Designing a small helical binder for ribosomal protein uL22

The surface we are looking at combines an extended strand, the loop that follows it, one face of a helix and part of a second strand. It belongs to bacterial uL22, a protein of the large ribosomal subunit, and it mixes hydrophobic side chains with many lysines and arginines. A 66-residue minibinder covers it with its first and third helices.

The target sequence: METKAVAKYIRISPRKARRAVDMIRGRQVEDALTILKFSPLGAARPVAKVVASAAANAEKNLHIKPESLYVSEAFANEGPTLKRFRPRAYGRASRINKRTSHITVVVAEREEG

The starting binder: SEAALEARVWELIDQAVEAGDFDRLRRIMRLVRASGNPDLFQNAKLTIETVLEDEAEEAGEEEEHQ

Co-folded model of the target and the binder:
């Protein structure tokens, strides 16, 4: 009764990503998406995509209505620091070091009551 | 098996990200779409599109500073 979605290599620091997932852990999916939609956190957009993906997969593959889903697990793990070189006007590359996160969201069906 | 396919797809994604080969990421997404595994495609798409969007945003920021 659970569906997991994972997004790897998100260019958001683990601290910021963890703040965003902490806001939605335990929330009904509809509430979680609303919280993220109005959040000023830079990590809100990527986290919202992961939540929506998990919910869509649960609906399509398990036939669970979205209103019956809640965020049962949400966490962010540190990913690698990506090193990128960009061509510049002088034909020289510059080093770009960006921390990344792997965001995981698990949605589950609520107990029927 | 689906587990073996998923593991291979993630390995290819990881290699392309590490190499900075964004054209390869786009090719991987097309291959996964054609594979007929919708769960794998949606998860791969989530990662690949986010990586590509982040790369495009960084390129746009760089241009604004010039």
């Amino acid at each position: 009764m659970e569906t997991k979605a994972v997004a790897k290599y998100i260019r958001i620091s683990p601290r910021k990503a963890r703040r965003a997932v902490d806001m939605i852990r335990g929330r009904q999916v509809e509430d979680a998406l609303t919280i993220l939609k109005f959040s000023p956190l830079g990590a809100a957009r990527p986290v919202a995509k992961v939540v929506a993906s998990a919910a869509a997969n649960a609906e399509k593959n398990l036939h669970i209505k979205p209103e019956s889903l809640y965020v049962s697990e949400a966490f962010a793990n540190e990913g690698p620091t990506l090193k990128r070189f960009r061509p510049r006007a002088y034909g020289r590359a510059s080093r770009i070091n960006k921390r990344t996160s792997h965001i995981t969201v698990v949605v589950a069906e609520r107990e029927e009551g | 098996s689906e587990a073996a396919l998923e593991a291979r797809v993630w390995e290819l994604i990881d290699q392309a990200v590490e190499a900075g080969d964004f054209d390869r990421l786009r090719r991987i997404m097309r291959l996964v779409r054609a594979s007929g595994n919708p769960d794998l495609f949606q998860n791969a798409k989530l990662t690949i599109e986010t990586v590509l969007e982040d790369e495009a945003e960084e390129a746009g920021e760089e241009e604004e500073h010039q």

All the structures here are computed, and each effect on binding is a model's estimate, with nothing measured. We compare each variant with the working design, meaning the best so far. Mutations always refer to the binder.

We begin with Q42N, in the third helix, where the glutamine only grazes target S53 and N57. What follows for binding is no net predicted effect. The shorter amide makes a hydrogen bond to target N57, but that apparently adds little, and we keep the starting design.

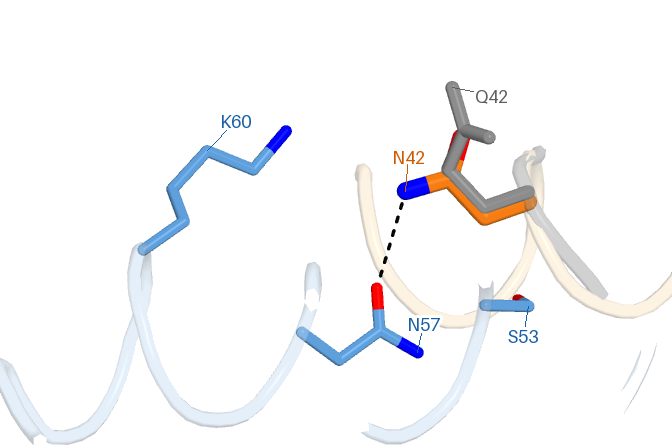
Q42N near target S53, N57 and K60, with the old side chain gray, the new one orange and target residues blue. Throughout, dashed lines are the polar contacts of just the one model drawn; a bond that most other predictions lack is treated as absent in the text.

Now take L46T+E53P. Binder L46 rests against target A7, K49 and V50, while binder E53 forms a salt bridge with target K49. The modelled interface is plausibly less stable, and the binder has no reliable placement, so we cannot read new contacts. Threonine offers less hydrophobic surface, and proline removes a charge and tends to break helices. Either could be responsible.

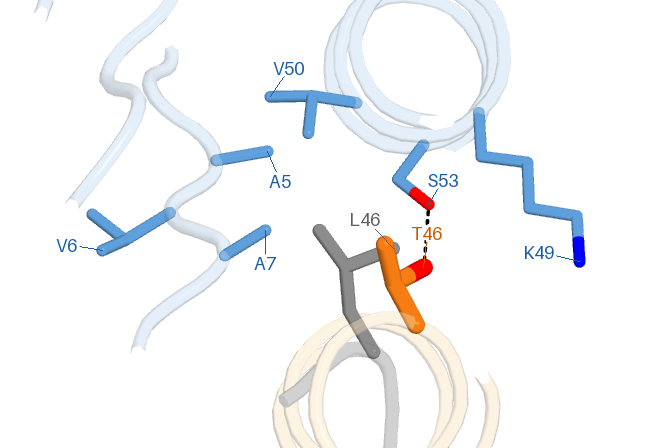
L46T beside target A7, K49, V50 and S53.

L46K+E58S+E62D changes the same leucine and two glutamates: binder E58 pairs with target R11 and R86, and binder E62 with R86. The mutations compromise predicted affinity, and again the pose is uncertain. A lysine in a hydrophobic site beside target K49 seems unfavorable, though disturbing the salt bridges may matter too.

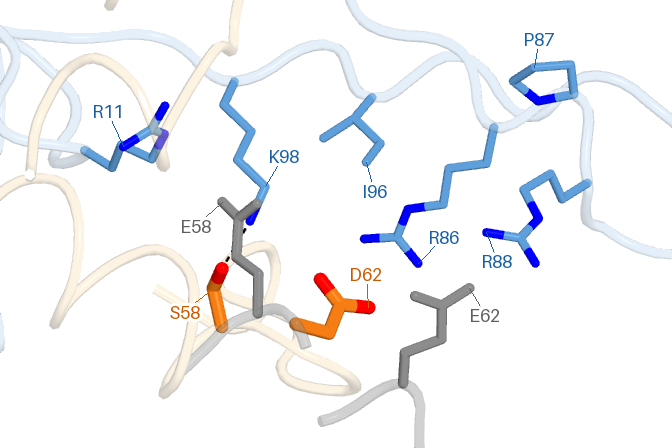
E58S+E62D near target R11, R86 and K98.

T50L replaces a third-helix threonine that lies against target I10. Here, predicted binding improves over the working design. The leucine keeps I10 and reaches target P46, while binder I13 and V51 gain contact with target Y9. A larger, fully nonpolar side chain probably fills this hydrophobic patch better. We carry T50L forward.

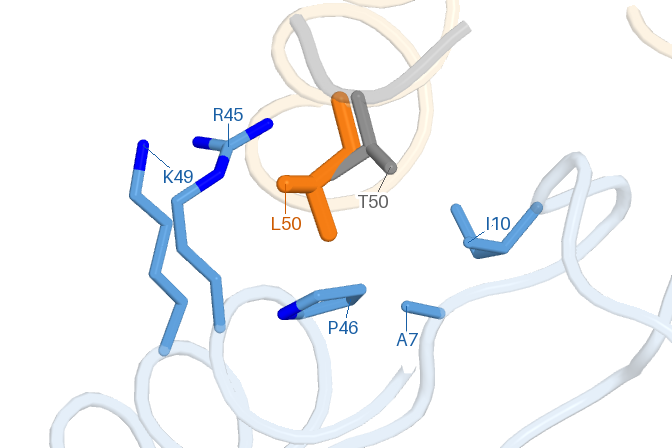
T50L among target A7, I10, P46 and K49.

Next the binder is changed by Q42N+D54R. Binder Q42 now lies against target N57, and binder D54 touches target R11 and hydrogen bonds to its backbone. What follows for binding is a predicted enhancement. The asparagine bonds to N57, and the arginine retains both R11 contacts while extending to target I12. Since Q42N alone was neutral earlier, the arginine's reach is the likelier explanation, although it is never tested alone. Both mutations stay.

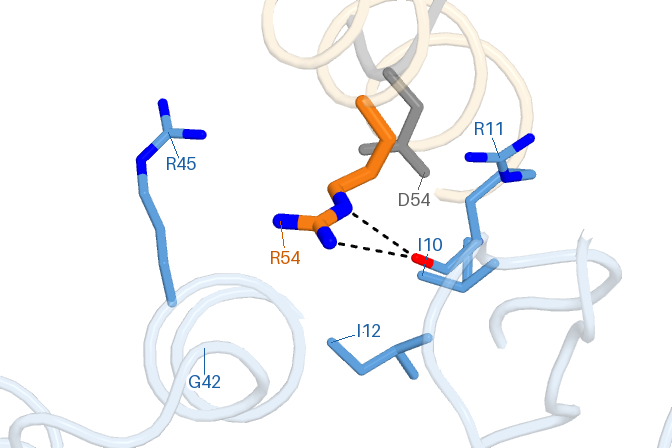
D54R beside target I10, R11 and I12.

Consider V17A+E62M. Binder V17, in the first helix, sits against target Y9 and L82, with a backbone hydrogen bond to target R84; binder E62 pairs with target R86. The modelled interface is plausibly much less stable. Alanine holds no lasting contact, methionine touches R86 without the salt bridge, and binder V51 loses target Y9. Losing hydrophobic packing and a charge pair together may explain the size of the drop.

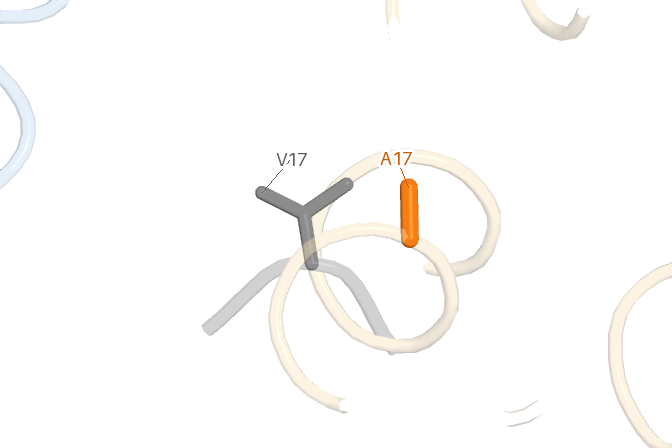
V17A, with the old binder laid onto the new pose and no target residue close enough to be drawn.

E18D shortens a first-helix glutamate that just brushes target P80, L82 and R84. This mutation spares predicted affinity. The aspartate only skims L82, suggesting there was little to lose at this edge. The working design is unchanged.

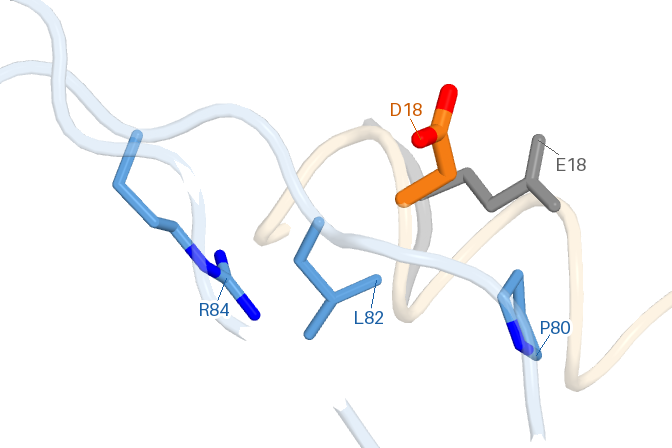
E18D near target P80, L82 and R84.

V51W puts tryptophan in place of a third-helix valine that contacts target Y9. Predicted binding deteriorates sharply against the working design. For all its size, the tryptophan makes only glancing contact with target Y9, R11 and L82. Its broad double ring may be unable to settle where the valine fits.

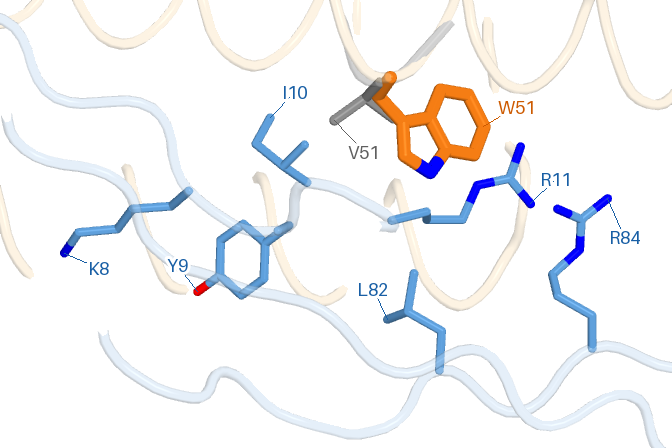
V51W among target Y9, R11, L82 and R84.

With D14A+V51Y we change two binder residues that both lean on target Y9. The predicted result is no net effect on binding. Alanine still touches Y9, and the new tyrosine instead hydrogen bonds to target R84. So bulk alone seems not to explain the tryptophan result: tyrosine may compensate through its polar partner, or D14A may offset a cost. We adopt neither.

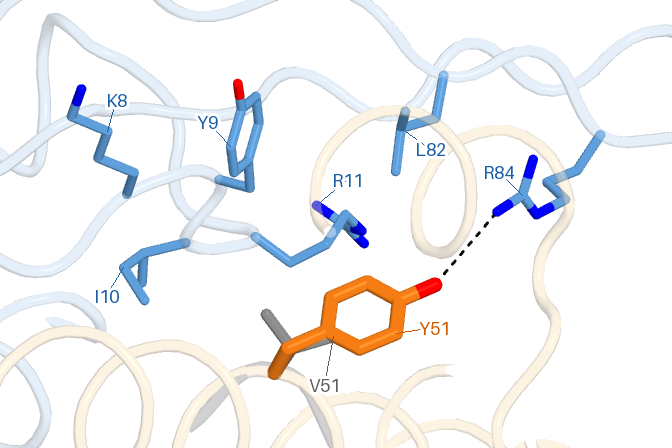
V51Y among target Y9, R11, L82 and R84.

N43Q+E55D+E62Y runs along the third helix. Binder N43 lies against target V6 and hydrogen bonds to its backbone, binder E55 has no persistent partner at this stage, and binder E62 pairs with target R86. The modelled interface is plausibly far less stable. Glutamine loses the backbone bond and scarcely reaches V6, aspartate finds no partner, and tyrosine meets R86 without a salt bridge. The two lost polar interactions are likely causes, but we cannot separate them.

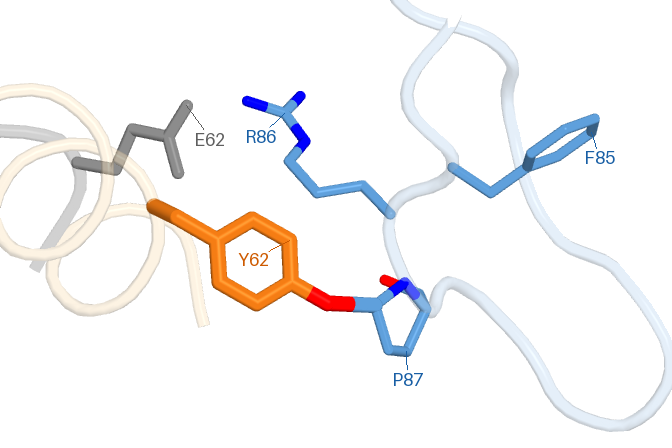
E62Y near target F85, R86 and P87, with the old binder laid onto the new pose.

In D14H+V32A, the binder's aspartate touches target Y9, while its valine, in the second helix, has no stable contact with the target. The pair boosts predicted affinity. Histidine meets both Y9 and target P80, and the alanine remains unengaged. A ring suits those aromatic and proline surfaces, which makes histidine an appealing explanation, though an indirect effect of V32A is possible. Both enter the working design.

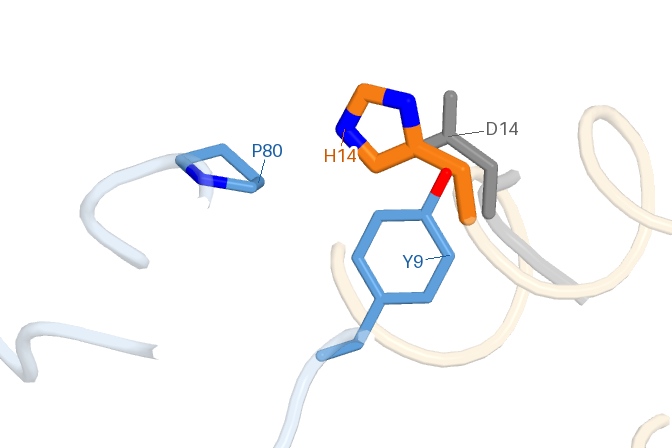
D14H beside target Y9 and P80.

R33K alters another second-helix residue with no regular target partner. Predicted binding holds steady. Lysine has no such partner either, and a swap that preserves charge away from the interface would be expected to matter little. We keep the arginine.

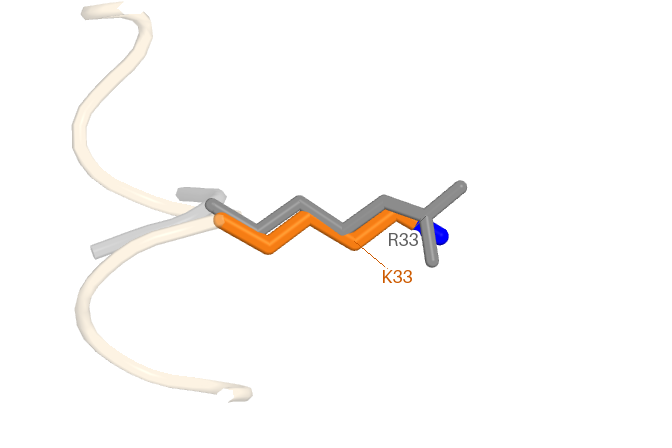
R33K, with no target residue close enough to be drawn.

The binder is then changed by L46G+R54V. Its leucine contacts target A7, K49, V50 and S53, and its arginine lies along target R11, bonding to the backbone. What follows is a predicted impairment of binding. Glycine loses the leucine's contacts, valine touches R11 without the hydrogen bond, and the salt bridge from binder E62 to target R86 disappears. The emptied hydrophobic site probably contributes, as may glycine's poor fit to a helix.

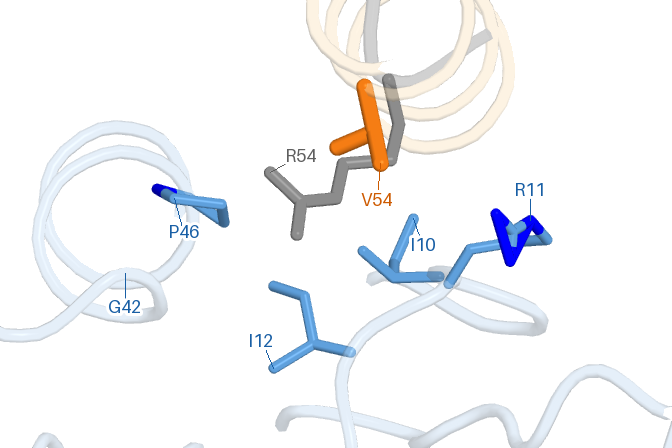
R54V near target I10, R11, I12 and P46.

Now M29R+F41Y+E55A. Binder M29 and F41 make no sustained target contact, whereas binder E55, in the current model, forms salt bridges with target R11 and R84. The modelled interface is plausibly more stable. Yet none of the new residues holds on to the target, those bridges are gone, and binder R54 now sits close to the like charge of target R11. The contacts do not explain this gain. All three mutations go forward.

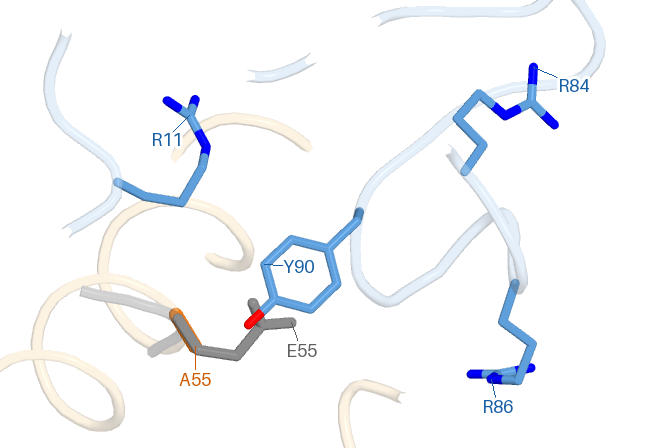
E55A near target R11, R84 and R86.

V17L+L46A enlarges the binder's valine against target Y9 and L82, and trims its leucine against target A7, K49, V50 and S53. These mutations severely compromise predicted affinity. The pose shifts: the new leucine adds target F85, but the alanine only grazes target K49 and S53, and binder R54 loses target R11. Binder W10 and E49 gain contacts, apparently too little to compensate. More bulk at one site and less at another may unseat the helices.

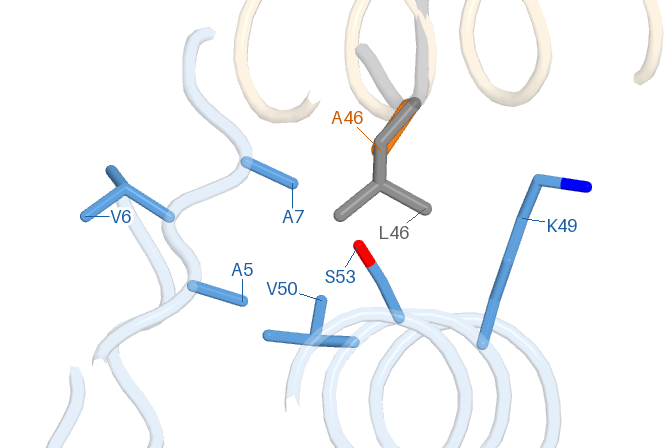
L46A beside target A7, K49, V50 and S53.

F22W+N43H+L46A combines that trimming with changes to binder F22, which has no consistent target contact, and binder N43, which bonds to the backbone of target V6. Predicted binding deteriorates greatly. Tryptophan just brushes target R84, histidine bonds to the backbone of target K4 instead while touching A5 and V6, and alanine makes only faint contacts. A few contacts appear elsewhere, but the missing leucine is again a reasonable suspect.

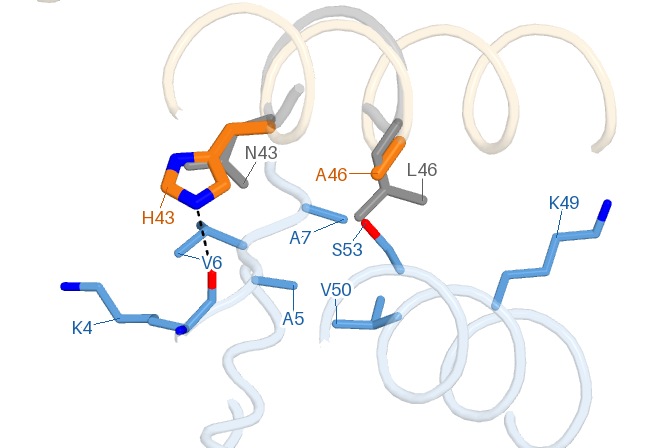
N43H+L46A near target K4, A5, V6, A7 and S53.

In W10L+N43E, the binder's tryptophan starts against target K8 and its asparagine at the backbone of target V6. The predicted consequence is impaired binding. Leucine leaves K8 and only skims target Y9. Glutamate forms a salt bridge with K8 but lacks the backbone bond; binder N42 also loses its bond to target N57, and binder L46 its contact with target K49. The new charge pair seemingly cannot repay these losses.

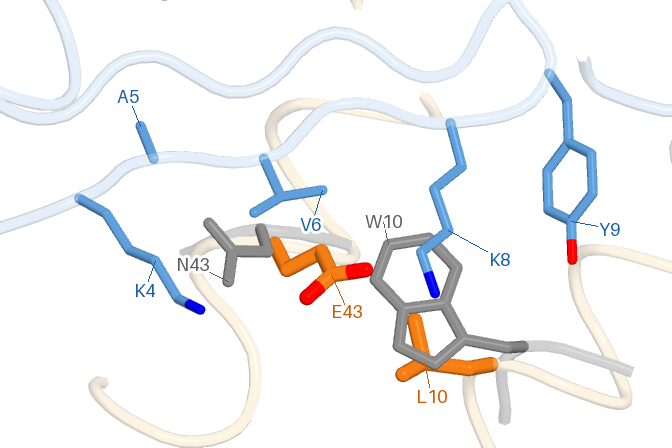
W10L+N43E near target V6, K8 and Y9.

The best design overall therefore carries D14H+M29R+V32A+F41Y+Q42N+T50L+D54R+E55A. It is predicted to bind far better than the starting binder, with a confidently modelled interface.

The final sequence: SEAALEARVWELIHQAVEAGDFDRLRRIRRLARASGNPDLYNNAKLTIELVLERAAEEAGEEEEHQ

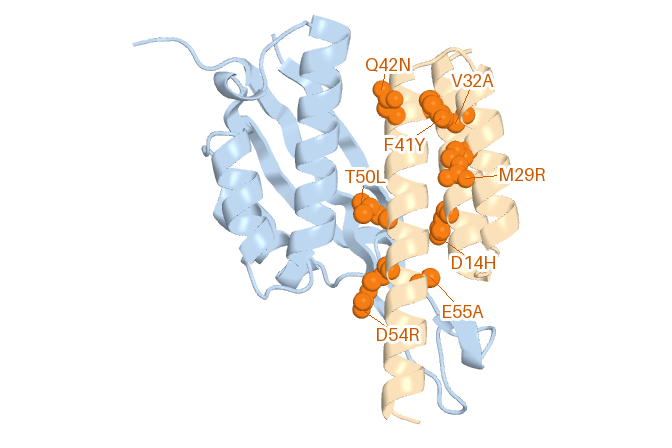
The final complex, with the target pale blue, the binder pale orange and side chains that differ from the start as orange spheres.

So what does this target want? The predictions favor a hydrophobic core on the binder's third helix: leucine at 46 against target A7, K49, V50 and S53, and leucine at 50 against target I10 and P46. The latter is our only gain from a single mutation. Every variant replacing binder L46 fares worse, though each includes other changes. On the first helix, they favor keeping W10 against target K8, and I13, H14 and V17 around target Y9, with the histidine reaching P80 and the valine L82.

Around that core, the models favor polar side chains that meet the target's backbone: binder N43 at V6, T47 at K8 and R54 at R11. Binder N42 adds a bond to target N57. Binder glutamates 49, 53 and 58 pair with target K49, R45 and R11, but more salt bridges are not automatically better, since the variants that drop those of binder E55 or add one at position 43 go the opposite way.

The predictions argue against small or polar residues at binder position 46 and tryptophan at 51. They also counsel caution in replacing binder V17, N43 or E62, where the evidence comes only from combined mutations and E62 is not among the final design's contacts. Conservative changes at binder positions 18 and 33 appear to matter little.